Biochemist: The target is a DUF3558 domain-containing protein from Lentzea: MRITLLAAAAFLLAACTSTPEAAPSQVPQAPTTVEQPAGKGPNCANANSSVVGKALGLRLQGQQETVDKAVTTCRYVGAGMPVEVRFTANATAATFAKGKPEKAKALEGLFDEAYEATAGGAETAQHTVAARKGKTQIEVMSPAGVEPSKKLITDLFGRI

The starting minibinder is: MLSREEKLRLLKEFRDYLERKKDPLALRVIEFYFDFYEEHGPGSREQRESIDYFERFYKSYINN

Backbone model:
């Protein structure tokens, strides 16, 4: 009789790596061994380097995701200068105001509230645009101008 | 022209200065170098090529 189903390699590998599926709030649609597509939510898969690079007019070659409590930070390679998207969960008007730089300029008409701010000189400028929609805050820091960054923030709120 | 090691020392001093000055925008820019490019391995081509930008950012900052 056949015993080929003891192909322990796949089973053992699944056993060795299957515990990453211990994420607590998954719907019973099954932790599969196949890599799941990007779900909704504030993650860097939804703000991948292709999406962000196209919106900002920058050549980006990949991204790194860092999660620290309610903050997800996406940092991008390939531009030779900072390009970053930051998602903050559980944002409020108070936490948004506290995080606003002193020299920030308010932006009208961009979700619940928004600002822009700039650091650096003409050749090194880094523009930050931040907006809050409900309990979610998105910040974009890049050499791109305010208008591409506002468009990106709008697109990102639609994707997460 | 500064060597890469001298540029790195400059950027570390600049980060300390920005923390004392409490300039969160400029600090966030410089922290991108330390948090991201350092993590991707010392001496990577992208890290080497990007350090010149951060040196220029420093020079622009102190001259304004």
């Amino acid at each position: 009789m056949r015993i080929t189903l003891l192909a322990a390699a796949a089973f053992l590998l699944a056993a060795c790596t299957s515990t990453p599926e211990a994420a607590p709030s998954q719907v019973p649609q099954a932790p599969t061994t196949v890599e799941q597509p990007a779900g909704k939510g504030p993650n860097c898969a939804n703000a991948n380097s292709s999406v962000v690079g196209k919106a900002l007019g920058l050549r980006l070659q990949g991204q790194q995701e860092t999660v620290d409590k309610a903050v997800t930070t996406c940092r991008y390679v390939g531009a030779g200068m900072p390009v970053e998207v930051r998602f903050t969960a559980n944002a409020t008007a108070a936490t948004f105001a506290k995080g606003k730089p002193e020299k920030a300029k308010a932006l009208e008409g961009l979700f619940d509230e928004a600002y822009e701010a700039t650091a650096g000189g003409a050749e090194t400028a880094q523009h930050t645009v931040a907006a809050r929609k409900g309990k979610t805050q998105i910040e974009v820091m890049s050499p791109a101008g305010v208008e591409p960054s506002k468009k990106l923030i709008t697109d990102l709120f639609g994707r997460i | 022209m500064l060597s890469r090691e001298e540029k790195l020392r400059l950027l570390k001093e600049f980060r300390d200065y920005l923390e004392r000055k409490k300039d969160p925008l400029a600090l966030r820019v410089i922290e991108f170098y330390f948090d991201f490019y350092e993590e991707h391995g010392p001496g990577s081509r992208e890290q080497r090529e990007s350090i010149d930008y951060f040196e220029r950012f420093y020079k622009s900052y102190i001259n304004n």

Structural biologist: All structures and binding outcomes here are computed predictions, not measurements.

Biochemist: Does the candidate with binder mutations R9->E and Y37->I retain less affinity than the starting design?

Structural biologist: Yes, it is predicted to retain far less. Neither R9 in helix 1 nor Y37 in helix 2 steadily touches the target, and the candidate cannot be placed reliably, so contacts don't explain the loss. The starting design remains the incumbent.

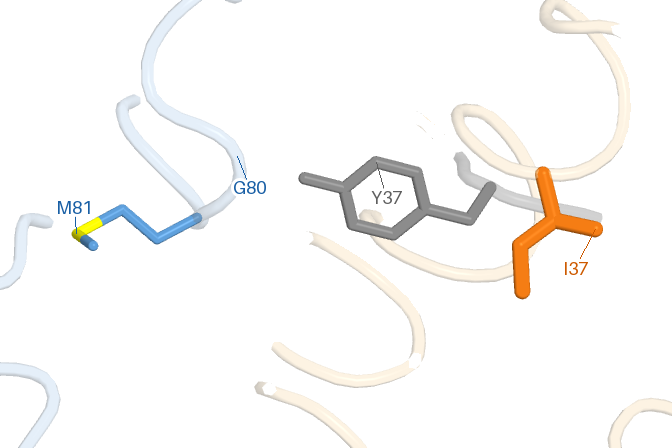
Binder Y37->I near target G80 and M81, with the old side chain gray, the new one orange and target residues blue. Throughout, dashed lines are the polar contacts of just the one model drawn; only those that persist from model to model count as bonds in the text.

Biochemist: How do you rate L25->E with R56->M?

Structural biologist: Harmful, by the prediction. In helix 2, E25 keeps leucine's packing against target P101 and A117 and adds a hydrogen bond to T128. In helix 3, M56 rests on target T124, which arginine only grazes. These apparent gains leave the decline unexplained.

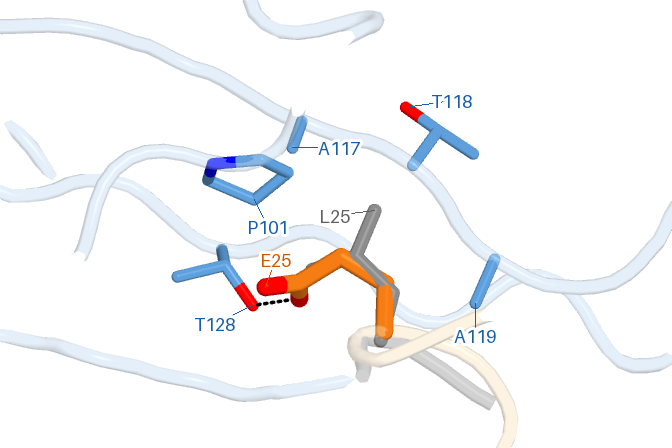
Binder L25->E beside target P101, A117 and T128.

Biochemist: Claim: R28->N with E46->G makes a better binder than the incumbent. Agree or disagree?

Structural biologist: Disagree; modelled binding is far worse, with no dependable placement. Binder R28 forms salt bridges with target E84 and E139, while binder E46 lies against target V77 and hydrogen-bonds to the G78 backbone. Short, neutral asparagine and side-chain-free glycine probably cannot do those jobs, and either loss could matter.

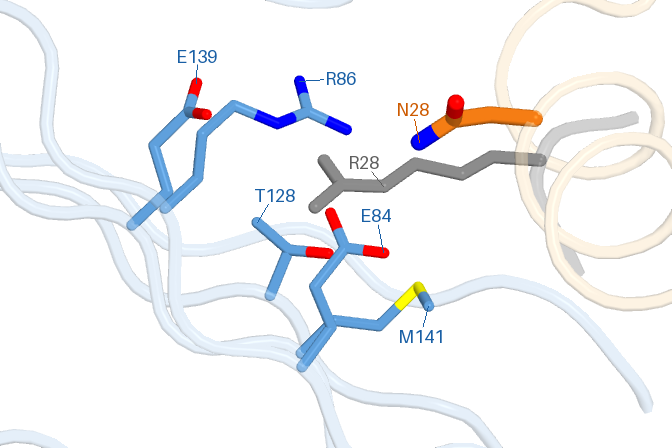
Binder R28->N among target E84, R86, E139 and M141.

Biochemist: I'm curious whether H40->S with S60->T holds the target more firmly.

Structural biologist: No, about as firmly in the prediction, so the incumbent stays. S40 loses histidine's hydrogen bond to target Q64, and T60 leans on target G121 where serine hydrogen-bonds to its backbone. Neither bond seems essential, though the changes could offset each other.

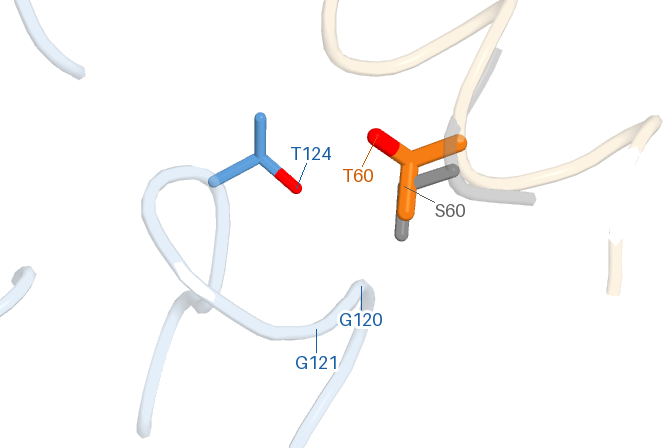
Binder S60->T beside target G120, G121 and T124.

Biochemist: Give a verdict on F36->L with S60->E: tighter, looser or the same?

Structural biologist: Tighter, as computed, and this becomes the incumbent. L36 keeps target V77 but gives up phenylalanine's contacts with Q64 and R75. E60, late in helix 3, hydrogen-bonds to a target loop through the backbone of G121, E123 and T124 and the T124 side chain. Binder R56 also gains a salt bridge to target E123.

Carboxylates accept hydrogen bonds well from backbone amides, which may outweigh the nearby negative charge of E123. Still, the mutations arrive together, so neither gets sole credit.

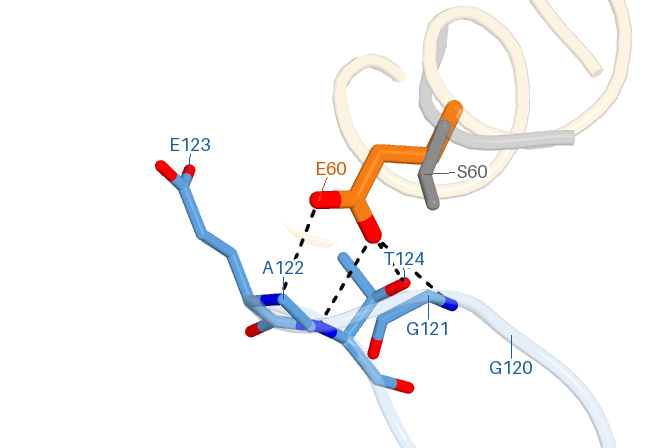
Binder S60->E beside target G121, E123 and T124.

Biochemist: Does P24->E with F32->I retain less affinity than this incumbent?

Structural biologist: Yes, predicted affinity falls. Position 24 has no lasting target contact either way. F32, midway along helix 2, covers target R75, P82, V83 and E84; isoleucine exchanges V83 for M141, and binder R56 loses its hold on the target loop. A branched side chain may fit this patch less well than a flat ring.

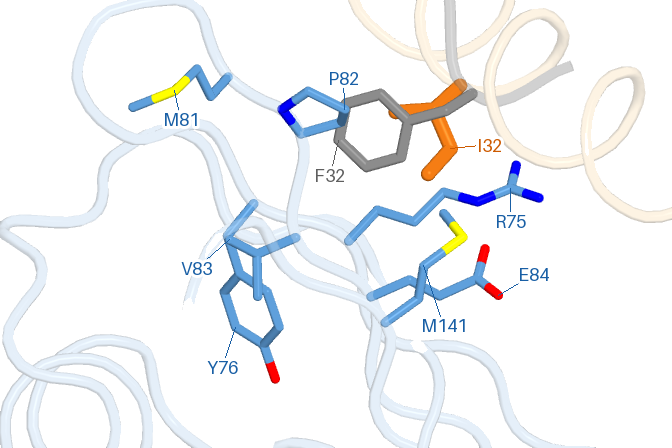
Binder F32->I against target R75, P82, V83, E84 and M141.

Biochemist: Rate F32->D with F57->N.

Structural biologist: Very harmful, the prediction says, and no convincing complex emerges. Besides the F32 ring, this removes F57 from its seat on target A119, G120 and T124. Small polar side chains probably replace that broad packing poorly, and D32 could be repelled by target E84.

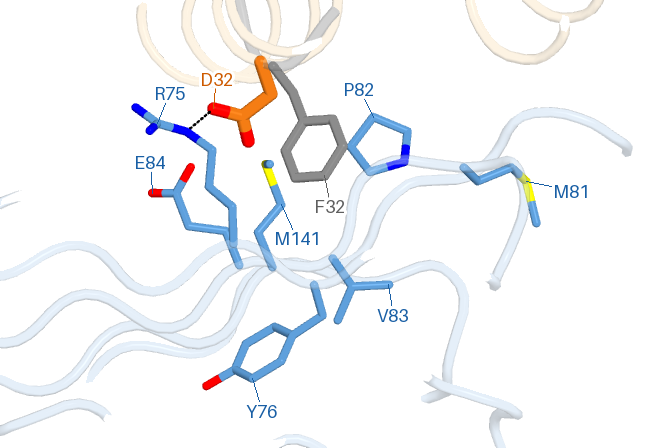
Binder F32->D near target R75, P82, V83 and E84.

Biochemist: Claim: R28->E with E60->S beats the incumbent. Do you agree?

Structural biologist: I disagree; it is expected to bind far worse, and its position is uncertain. The charge reversal would face the acidic target residues E84 and E139, plausibly turning attraction into repulsion. Serine would also forfeit much of E60's bonding to the loop.

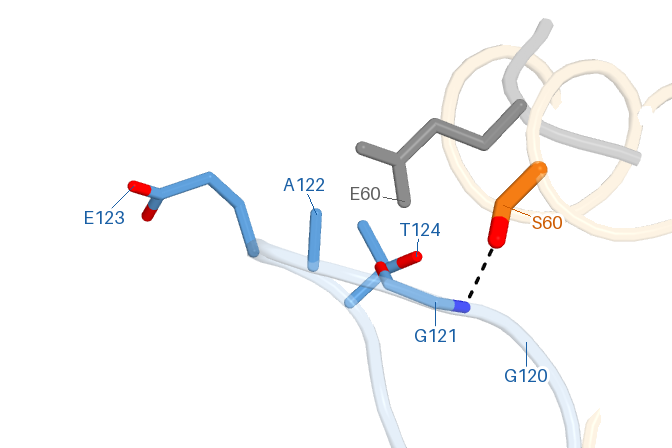
Binder E60->S near target G121, E123 and T124.

Biochemist: I wonder whether R28->P with F57->R leaves the target more firmly bound.

Structural biologist: No, much less firmly as modelled. Without a trustworthy arrangement I can only infer why: proline removes R28's salt bridges and may distort helix 2, while arginine puts a charge where F57's ring meets target A119 and G120.

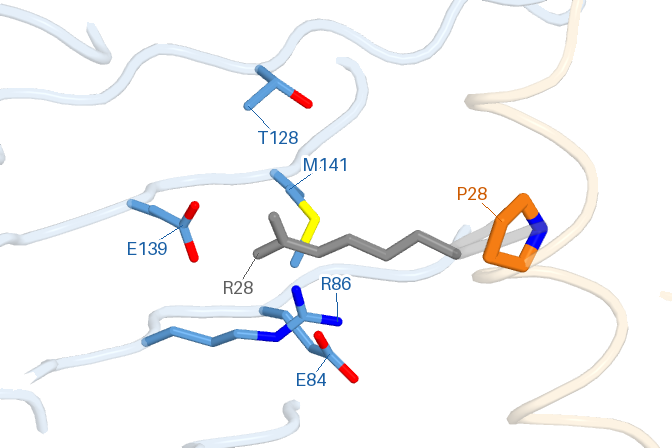
Binder R28->P near target E84, R86 and E139.

Biochemist: Tighter, looser or the same for F54->I with E60->D?

Structural biologist: Looser, in the prediction. I54 loses phenylalanine's contact with target P82, and neighboring binder Y53 loses its hydrogen bond to target Q126. D60 preserves the hydrogen bonds to the loop, which casts suspicion on position 54 without isolating it.

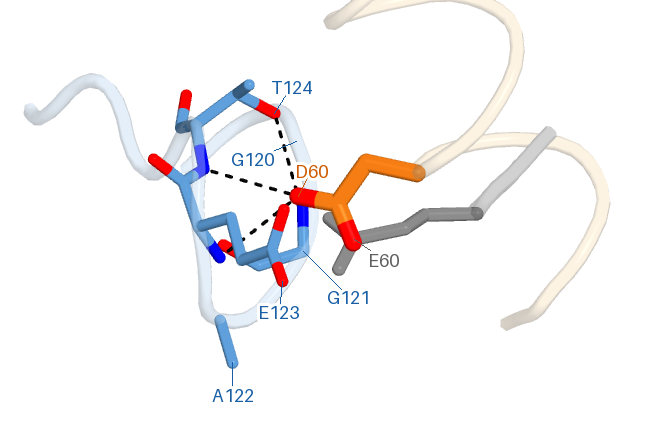
Binder E60->D beside target G121, E123 and T124.

Biochemist: Does L25->E with G41->I retain less affinity than the incumbent?

Structural biologist: No, it is predicted to hold more, and both mutations join L36 and E60 in the new incumbent. E25 again sits against target P101 and A117 and hydrogen-bonds to T128, a combination suited to glutamate's carbon stem and polar tip. I41, between helices 2 and 3, only brushes target V77, but binder Y37 now settles onto target G80.

Since E25 also appears in a losing candidate, the difference may lie in I41, in keeping R56, or in the changed background.

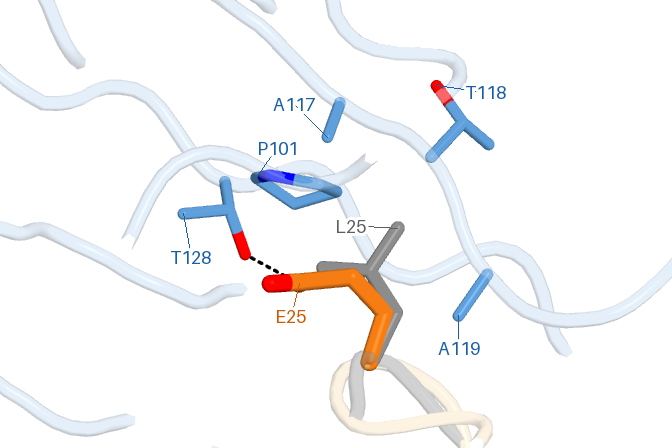
Binder L25->E with target P101, A117 and T128.

Biochemist: How would you rate L36->F with I41->G?

Structural biologist: Most likely harmful to predicted binding. L36 now touches target R75 and V77, and phenylalanine adds G62 and Q64. Yet packing is lost elsewhere, between binder R28, F32 and Y37 and target R86, V83 and G80, respectively. The larger ring or the more flexible loop may shift how helix 2 sits.

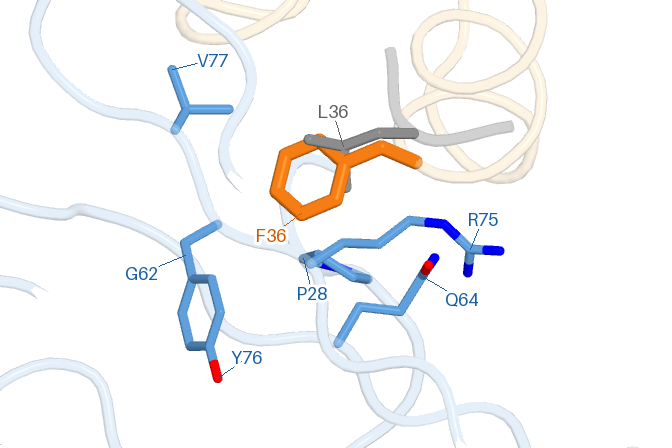
Binder L36->F among target G62, Q64, R75 and V77.

Biochemist: Claim: F32->H with Y37->I improves on the incumbent. Agree or disagree?

Structural biologist: Disagree; computed binding is far worse. Like isoleucine before it, H32 trades target V83 for M141. Binder Y37 hydrogen-bonds to the backbone of target G80 and M81 in the incumbent, whereas I37, shorter and lacking a hydroxyl, makes no stable contact. Both changes may contribute.

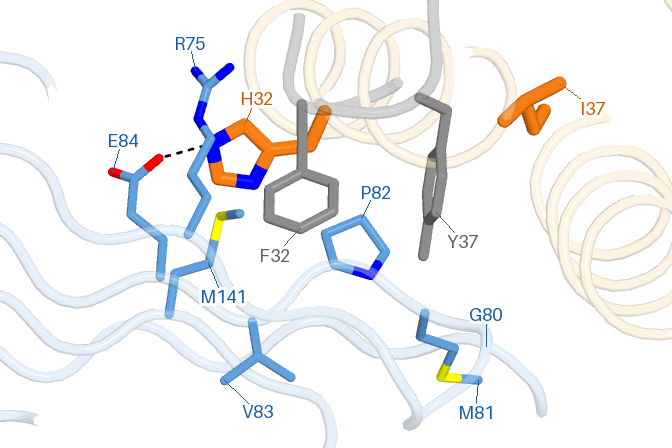
Binder F32->H and Y37->I near target G80, M81, P82 and V83.

Biochemist: I'd like to know whether F32->I with S50->V grips more firmly.

Structural biologist: No, the predicted grip is far weaker, with no well-defined binding position. S50 in helix 3 sits against target G80, where a bulkier valine might not fit. That could compound the loss of the F32 ring.

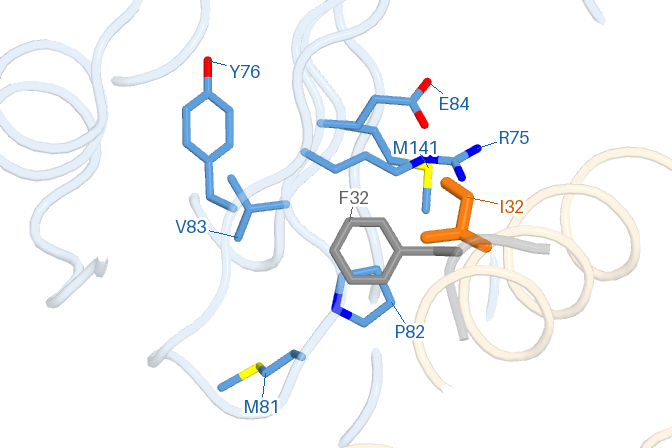
Binder F32->I near target R75, P82 and E84.

Biochemist: Your verdict on E19->R with P24->E: tighter, looser or the same?

Structural biologist: Much looser, as modelled. Neither position steadily contacts the target before or after, yet binder Y37 and E46 lose interactions with target G80, and binder H40 leaves target Q64. Altered charge, or losing proline early in helix 2, might act indirectly; the contacts offer no direct explanation.

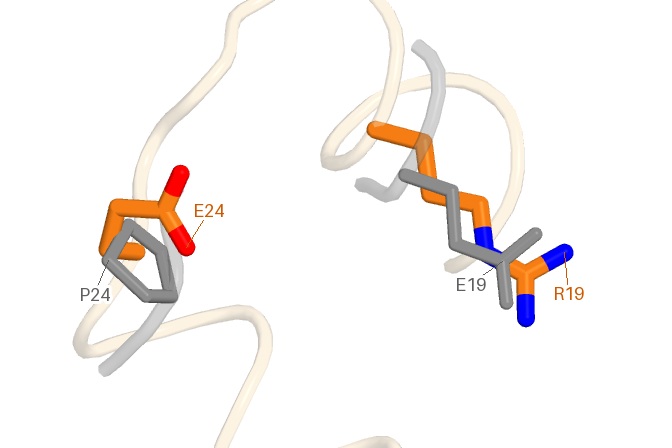
Binder E19->R and P24->E, with no target residue close enough to draw.

Biochemist: Does F32->I with Y33->S retain less affinity?

Structural biologist: Yes, far less is predicted. I32 again misses target V83, and S33 merely skims target P82. Binder R28, L36 and Y37 also lose some packing. Y33 has no consistent target contact in the incumbent, but its ring might support the binder's own fold.

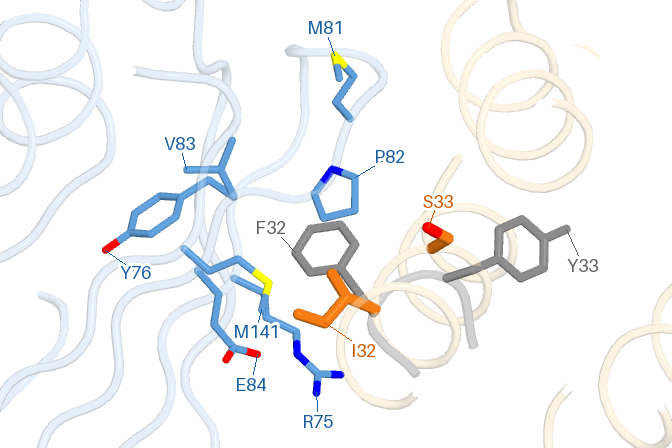
Binder F32->I and Y33->S near target R75, P82, V83 and E84.

Biochemist: Rate R28->H with E60->S.

Structural biologist: Severely harmful, by the prediction, which finds no reliable fit. Histidine is shorter than arginine and mostly neutral, so it probably cannot bridge target E84 and E139. The simultaneous loss of E60 prevents assigning blame.

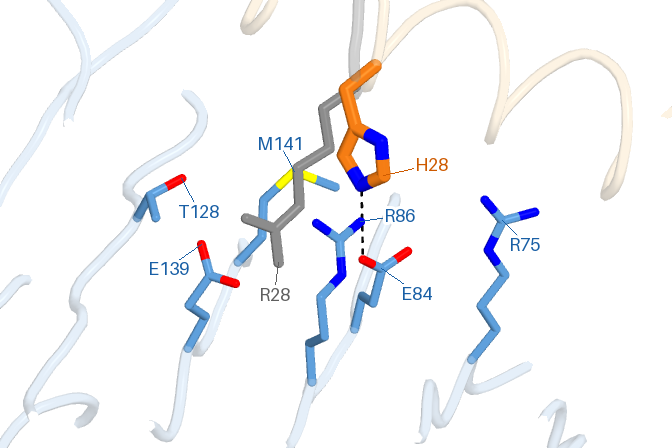
Binder R28->H near target E84, R86 and E139.

Biochemist: Claim: L36->F with E60->S binds better than the incumbent. Agree or disagree?

Structural biologist: Disagree; it is predicted to bind far worse. F36 adds contacts with target Q64 and Y76, but S60 keeps only the backbone hydrogen bond to target G121, and binder R56 lets go of target E123 and T124. This mirrors the earlier gain, suggesting that E60 and R56 hold that loop together.

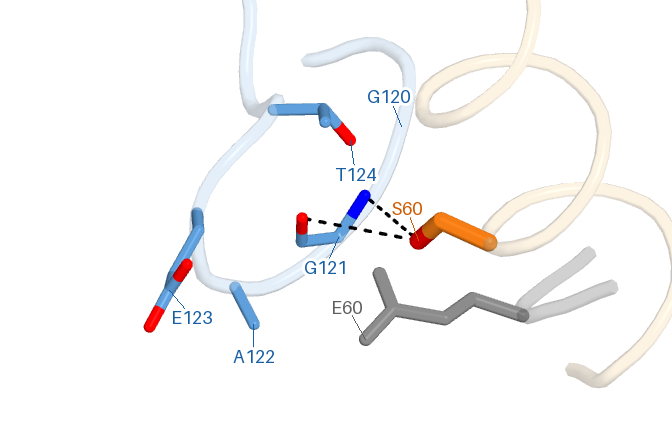
Binder E60->S beside target G121, E123 and T124.

Biochemist: I'm curious whether S50->I with E60->S holds the target more firmly.

Structural biologist: No, much less firmly in the computation, and the binder's placement is unresolved. Isoleucine may crowd target G80, as suspected for valine, while serine probably gives up most of E60's loop contacts.

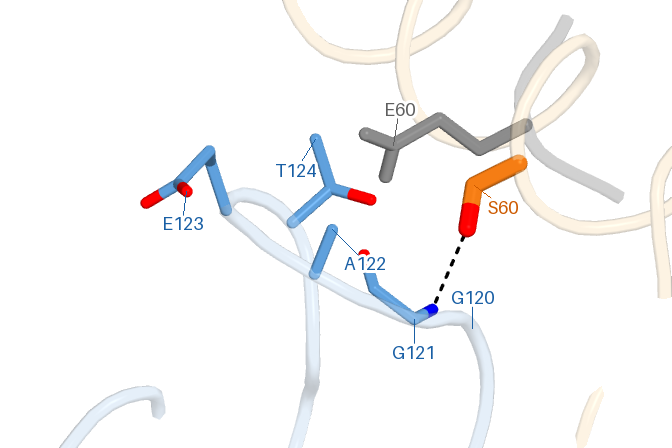
Binder E60->S with target residues G120 through T124.

Biochemist: Which design is best overall?

Structural biologist: The incumbent carrying L25->E, F36->L, G41->I and S60->E, which has a confidently modelled interface and far better predicted binding than the start: MLSREEKLRLLKEFRDYLERKKDPEALRVIEFYFDLYEEHIPGSREQRESIDYFERFYKEYINN

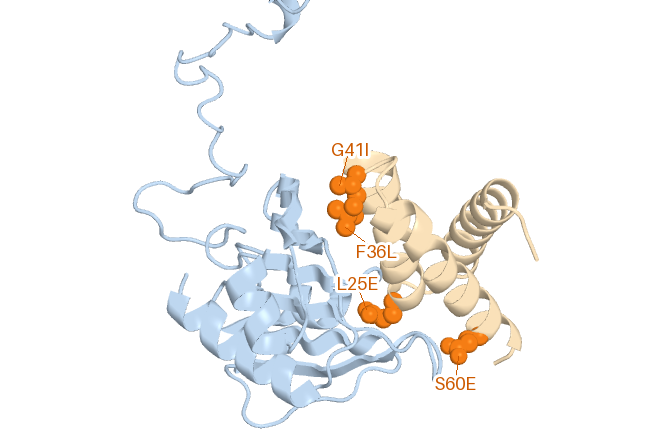
The final complex, with the target pale blue, the binder pale orange and side chains that differ from the start as orange spheres.

Biochemist: What does this target want from a binder?

Structural biologist: Every candidate pairs mutations, so individual preferences are inferences. On helix 2, the predictions favor a long, positive R28 for target E84 and E139, a nonpolar F32 ring over target R75 and P82 through E84, and Y37 bonding to the target's G80 and M81 backbone. They also favor a compact L36 near target V77, and E25 reaching target T128 when accompanied by I41 in the binder's loop.

On helix 3, they favor a small residue at 50, aromatic Y53, F54 and F57 against the target's P82 and T124 loops, and E60 with R56 to engage target G121 through T124.

They disfavor replacing R28 or those interface rings, enlarging S50, and returning E60 to serine. Extra contacts alone, as with F36, do not ensure better predicted binding, and even mutations away from the interface can weaken it greatly.